Editing a minibinder against Staphylococcal iron-regulated protein F from Listeria

The target is Staphylococcal iron-regulated protein F from Listeria, or possibly one domain of it: MQADLDKKVEAVKKEQAGKHVKALMVLGAPGSNYAALPSSLSGNILEVAGGENVAKNLRGVENFPQYAALNVEKIIAADPEIIFLMIHGGDAKDTEKAFRKQLKENKAWNQTKAVKNDHIVVLPADLFGTNPGIRVTKALDLMKNEINKVGK

The starting binder is a helical protein of 88 residues: MSPKEKIKEKLGDKYEQFVEYLKSKKKSGKSKYDPDDLNDERDYEEFLEALEVFEEDGEGGAKKFLKKVDPKVAAIFYSFMVFYIMSQ

The site on the target includes a hydrophobic patch formed by L27, A29, Y34, F64 and Y67. Nearby lie H88, the loop glycines G89 and G90, the acidic D126 and another loop carrying T130. All the structures and outcomes described here are computed predictions, and none has been measured.

In the starting design, binder helix 5 lays V82, F83, I85 and M86 across the hydrophobic patch, while Y21 reaches target F64 from helix 2. Binder helix 4 supplies hydrogen bonds through E59, G60 and K63, and binder F54 and Y84 rest against target T130. Each mutant is made from the best design so far and compared with it. Edits always refer to the binder.

The first mutant combines G60T and Y78R and is predicted to bind more tightly. In helix 4, T60 keeps the glycine's backbone hydrogen bond to target D126 and adds one from its hydroxyl, a natural partner for a carboxylate. In helix 5, R78 lies against target G89, as the tyrosine did. The added bond is a plausible cause, though either edit could contribute. Both are carried forward.

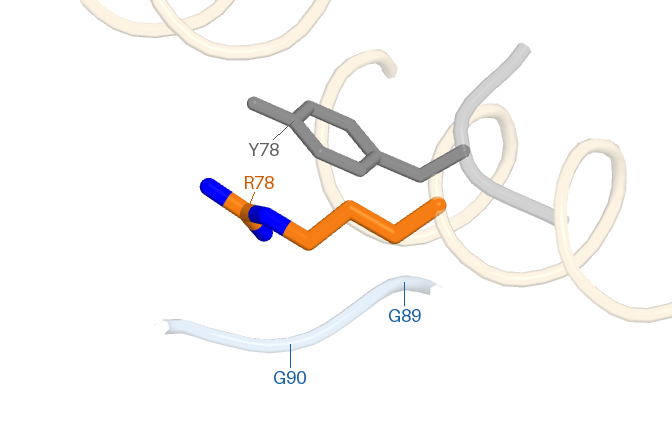
Y78R beside target G89 and G90, with the old side chain in gray, the new one in orange and target residues in blue. In every panel, a dashed line is a polar contact in that particular model; the discussion ignores those that don't recur across predictions.

D70P with M86L leaves predicted affinity about the same. Binder position 70 is in a loop and makes no lasting contact with either side chain. L86 keeps the methionine's contacts with target Y34, F64 and Y67 and also reaches L27, suggesting that this patch accepts either hydrophobic residue. Neither edit is kept.

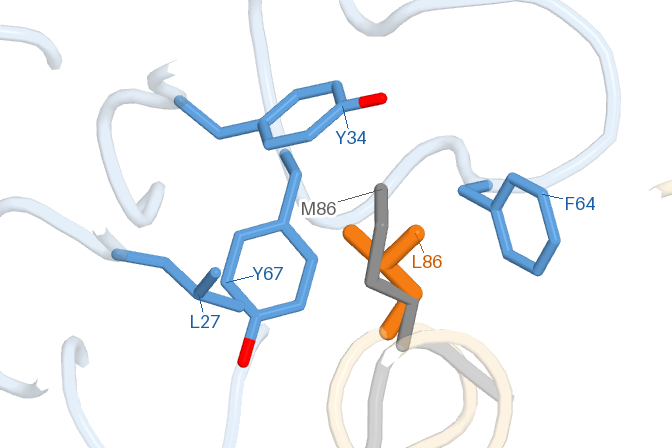
M86L among target L27, Y34, F64 and Y67.

F54H with E59L is predicted to weaken binding greatly. Before the edits, F54 in helix 3 touches target T130, and E59 hydrogen-bonds to target H88, to the backbone of G89 and, through its own backbone, to D126. A leucine side chain cannot form hydrogen bonds, which may explain the loss. The mutant cannot be placed reliably on the target, so its new contacts are unknown, and it is discarded.

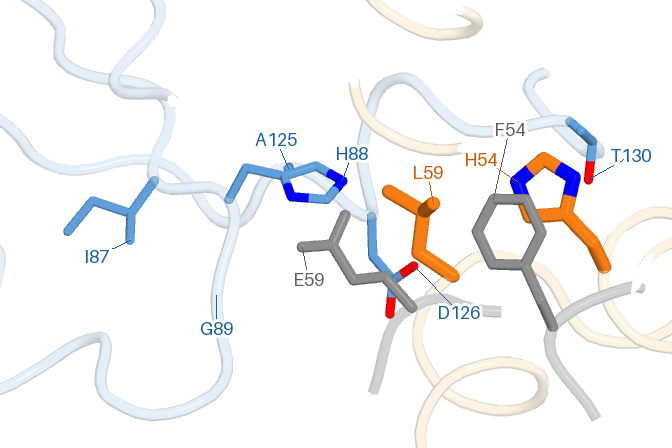
E59L and F54H with target H88, G89, D126 and T130.

The pair K63Y and R78Q underperforms in silico. Binder K63 donates a hydrogen bond to the backbone of target G90, whereas Y63 only leans on G90 and D91. Binder Q78 still touches target G89. The lost bond may matter, as may the removal of positive charges near the acidic target D91. The lysine and arginine stay.

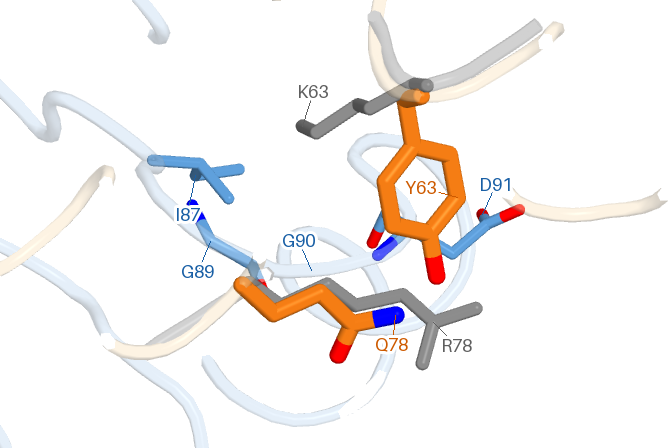
K63Y and R78Q near target G89, G90 and D91.

With F54K and E59Y, predicted affinity falls steeply. No dependable bound arrangement emerges, and the edits are dropped. A charged side chain replaces the ring that touched target T130, and a bulky ring replaces the carboxylate that bonded to target H88 and G89. Either change could be responsible.

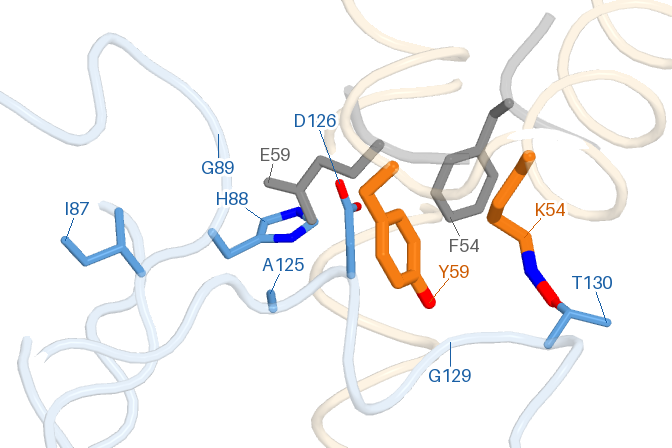
E59Y and F54K with target H88, G89, D126 and T130.

V53I and F54Y, neighbors in helix 3, are favored by the calculation. Position 53 stays out of contact, while Y54 keeps the packing against target T130 and hydrogen-bonds to it. That bond involves backbone, so it is no proof that the new hydroxyl helps. Farther away, binder Y84 gains contact with target G129, binder I85 meets target F128, and the backbones of binder Q88 and target L41 form a hydrogen bond. The binder may be settling a little differently on the site. Both edits are kept.

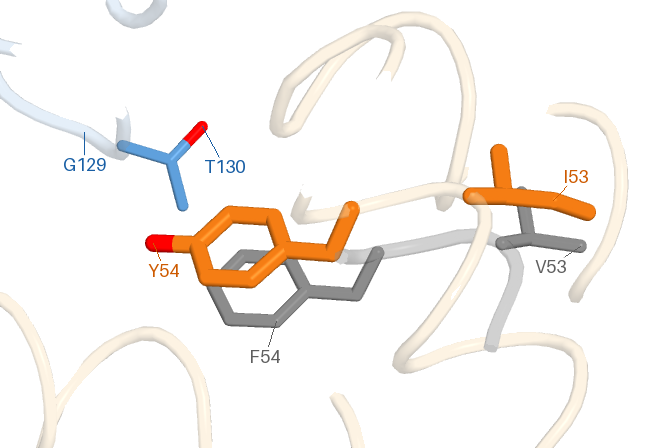
F54Y and V53I with target G129 and T130.

M81I with I85V, both in helix 5, is predicted to strengthen binding. I81 reaches target G89, where the methionine had no persistent contact. The smaller V85 still sits on target L27 and H88 but exchanges F128 for G129. Binder Q88 now touches target T130, while binder Y54 loses its hold on T130 and binder V82 leaves target H88. A design can therefore improve while giving up contacts, perhaps because the helix as a whole fits better. Both edits join the best design so far.

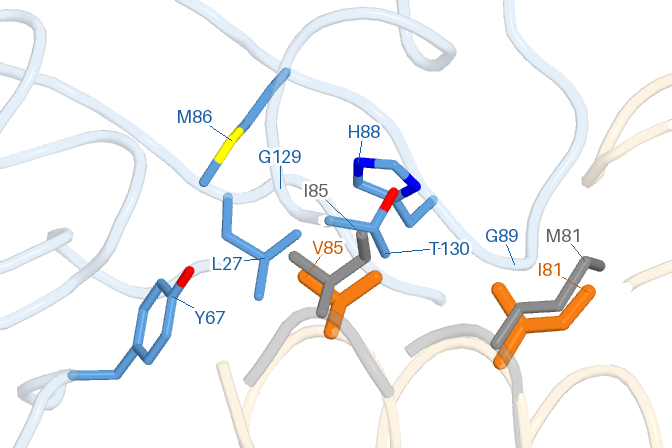
I85V and M81I with target L27, H88, G89 and G129.

M86Q with S87N is strongly disfavored by the calculation. Binder M86 had been nestled among target L27, Y34, F64 and Y67, while S87 only grazed target F64 and Q66. The mutant has no trustworthy placement and is set aside. Glutamine is close to methionine in size, so the likely trouble is the cost of burying its polar amide in a hydrophobic patch.

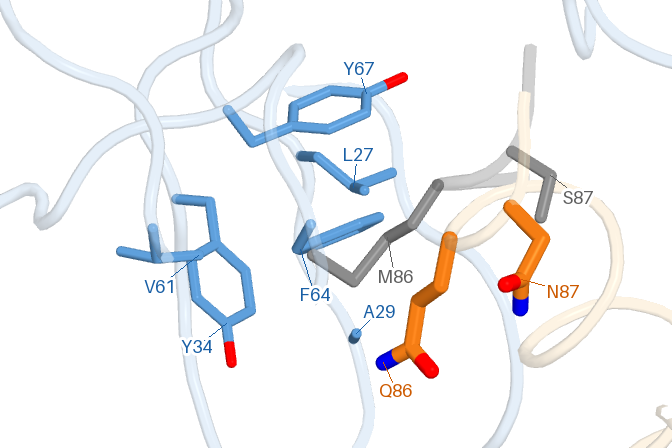
M86Q and S87N with target L27, Y34, F64 and Y67.

The mutant carrying K63L and V85E is predicted to bind more weakly. L63 loses the lysine's hydrogen bond and merely brushes target G90. E85 stays against target H88 and gains a backbone hydrogen bond with Y67, but leaves L27 and G129. Binder Y54 regains target T130 as binder Q88 loses it. A charge probably suits the surface around target L27 poorly, although the loss of the lysine could matter as much. Neither edit is retained.

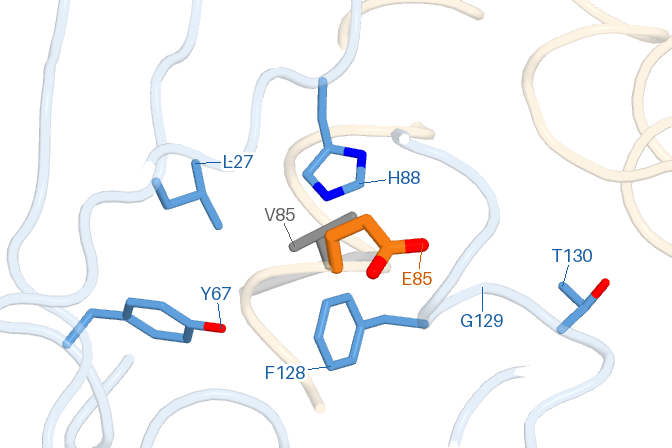
V85E with target L27, Y67, H88 and G129.

Predicted affinity falls with E59S and V85T. S59 still bonds to the backbone of target G89 and also bonds to D126, but no longer to H88. T85 takes up a hydrogen bond to target H88 and loses contact with G129. Meanwhile, binder K63 and R78 come away from the target's glycine loop. The new hydrogen bonds apparently do not repay these losses, and the mutant is dropped.

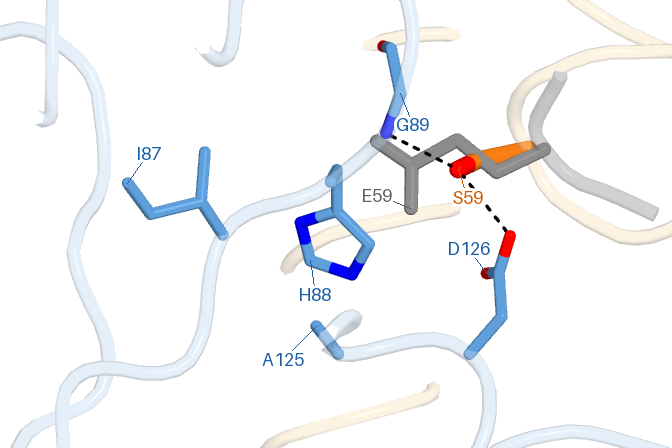
E59S with target H88, G89 and D126.

Together, E59Y, K63R, S87E and Q88K underperform by a wide margin in silico. The calculation finds no convincing way to seat this mutant. Its edits remove the carboxylate that bonded to target H88, alter the side chain at target G90 and add charges near target F64 and T130. Their effects cannot be separated, though E59Y also appeared in an earlier steep loss. None is kept.

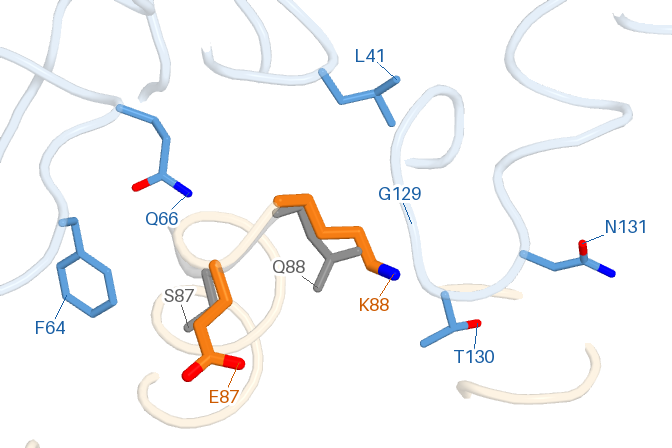
Q88K and S87E with target L41, F64, Q66 and T130.

I81V with M86R is predicted to weaken binding sharply. V81 loses target G89 and only skims H88. R86 hydrogen-bonds to target S32 and still touches Y34 and F64, but gives up L27 and Y67. Binder K63 and Y84 also lose their packing on target G89 and T130, respectively. A reasonable reading is that a hydrogen bond cannot compensate for putting a charge into the hydrophobic patch. Both edits are rejected.

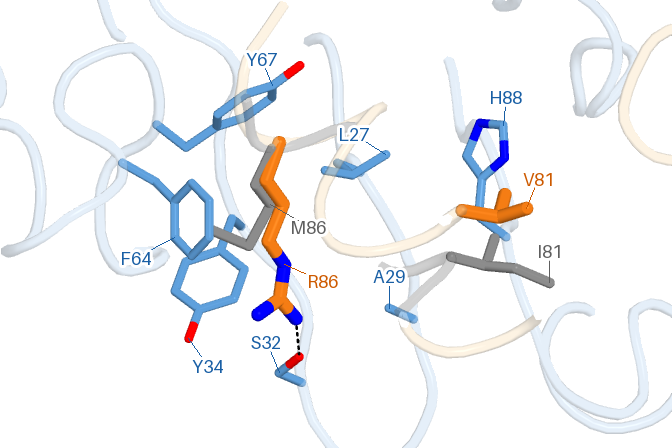
M86R and I81V with target L27, S32, Y34, F64, Y67 and H88.

The mutant with E59V and R78T is predicted to bind far more weakly. Its position on the target is uncertain, so only the old contacts offer clues. Valine cannot reproduce the glutamate's bonds to target H88 and G89, and threonine may be too short to reach G89 as the arginine did. The best design so far is unchanged.

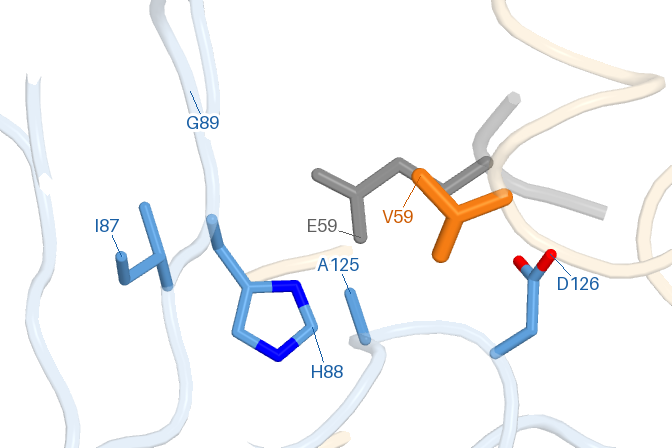
E59V with target H88, G89 and D126.

E59I with Q88E is heavily disfavored by the calculation. Again no reliable complex results, and the mutant is discarded. Q88E puts a charged side chain where the binder's end touched target T130. E59I is the stronger suspect, since every mutant so far with a hydrophobic or aromatic residue there has fared similarly, whatever its other edits.

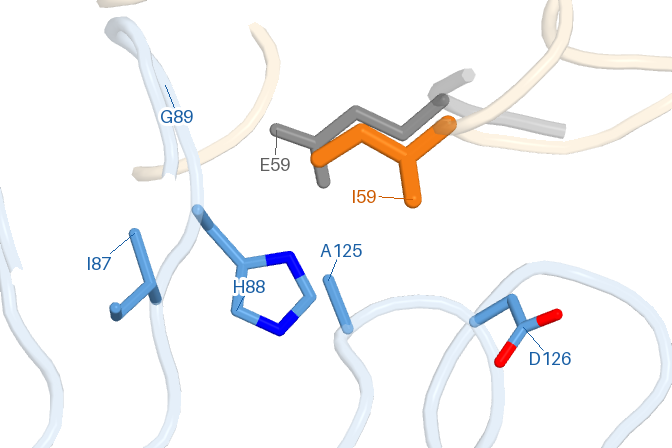
E59I with target H88, G89 and D126.

With K25F, K63A, Y84F and M86K, predicted affinity falls a long way. The new contacts cannot be read with any confidence. Binder K25 in helix 2 had no regular partner, and Y84F removes only a hydroxyl from the ring beside target T130. The likelier causes are K63A, which deletes the group bonded to target G90, and M86K, which brings a charge to the hydrophobic patch. None of these edits goes forward.

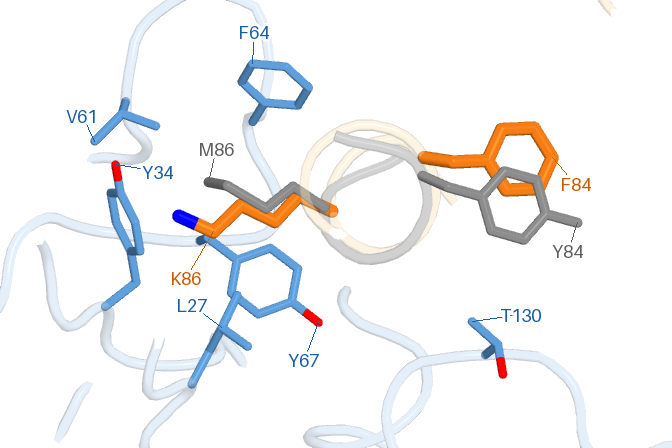
M86K and Y84F, laid onto the earlier design's pose, with target L27, Y34, F64, Y67 and T130.

The combination of E55D, F65Y, M86L and S87T outperforms the best design so far in silico. Binder positions 55 and 65, in helices 3 and 4, remain off the interface. L86 covers target L27, Y34, F64 and Y67 just as the methionine did, and T87, with its extra methyl group, settles against target F64, which the serine hardly reached. Because M86L was earlier part of a neutral pair, S87T is a tempting explanation, but no mutant isolates it. All four edits are carried forward.

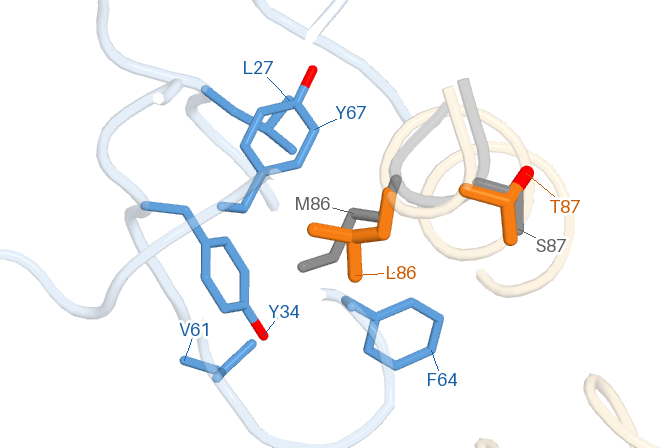
M86L and S87T with target L27, Y34, F64 and Y67.

A75Q with T87Q, both in helix 5, is predicted to weaken binding. Position 75 has no stable contact before or after, and Q87 still touches target F64. Elsewhere, binder V85 and Q88 lose target G129 and T130, while binder Y54 and V82 regain target T130 and H88. These exchanges do not clearly explain the decline. The edits are not kept.

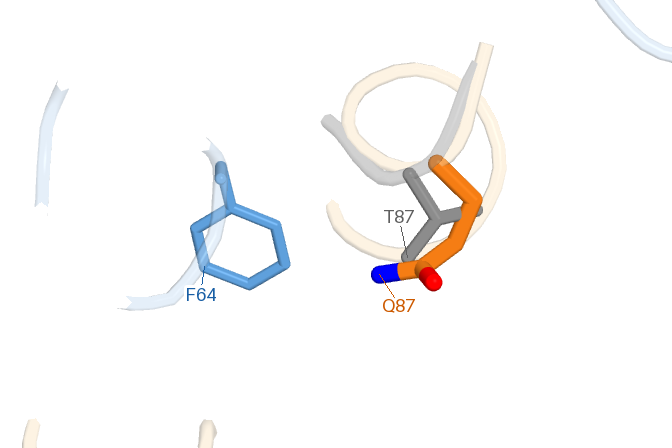
T87Q beside target F64.

I7V, D40S, D57K and F77A together make no appreciable difference to predicted affinity. Binder D57 in helix 3 had only a glancing contact with target D126, and K57 does not engage it despite the opposite charge. Binder positions 7, 40 and 77, in helix 1, a loop and helix 5, have no lasting contact either way. The mutant is not adopted.

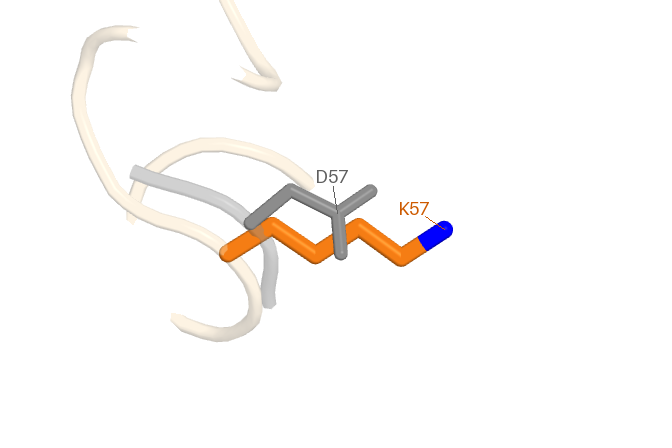
D57K, with no target residue near enough to be drawn.

The best design overall carries V53I, F54Y, E55D, G60T, F65Y, Y78R, M81I, I85V, M86L and S87T, and it is predicted to bind far more tightly than the starting design.

Its sequence is: MSPKEKIKEKLGDKYEQFVEYLKSKKKSGKSKYDPDDLNDERDYEEFLEALEIYDEDGETGAKKYLKKVDPKVAAIFRSFIVFYVLTQ

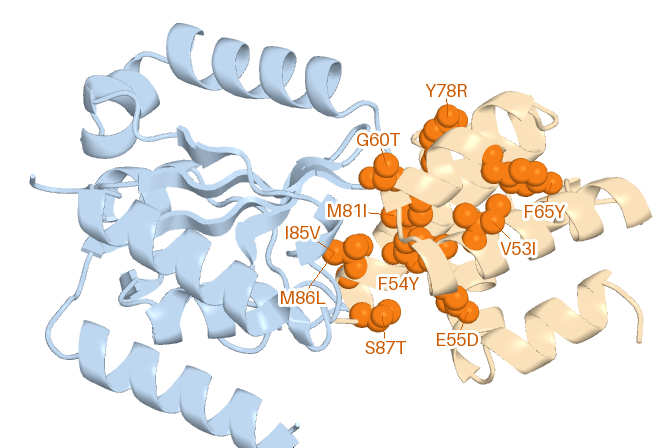
The final complex, with the target in pale blue, the binder in pale orange and side chains that differ from the start as orange spheres.

For this target, the predictions favor a binder that pairs hydrophobic packing from helix 5 with hydrogen bonds from helix 4. Because the edits always come in groups, each preference is an inference. On helix 5, the favored residues are leucine or methionine at 86, against target L27, Y34, F64 and Y67, and a compact hydrophobic residue such as valine at 85, against target L27 and H88. Threonine at 87 joins binder Y21 and F83 around target F64. Binder V82 covers target A29, binder Y84 meets target T130, and binder Q88 bonds to the backbone of target L41.

On helix 4, the predictions favor glutamate at 59 for target H88 and G89, threonine at 60 for target D126, and lysine at 63 for the backbone of target G90, with binder R78 resting on the same loop from helix 5. They disfavor hydrophobic or aromatic residues at 59, polar or charged residues at 85 and 86, and replacement of the lysine at 63. An extra hydrogen bond is not expected to help if it costs the binder its hydrophobic packing or its grip on the glycine loop.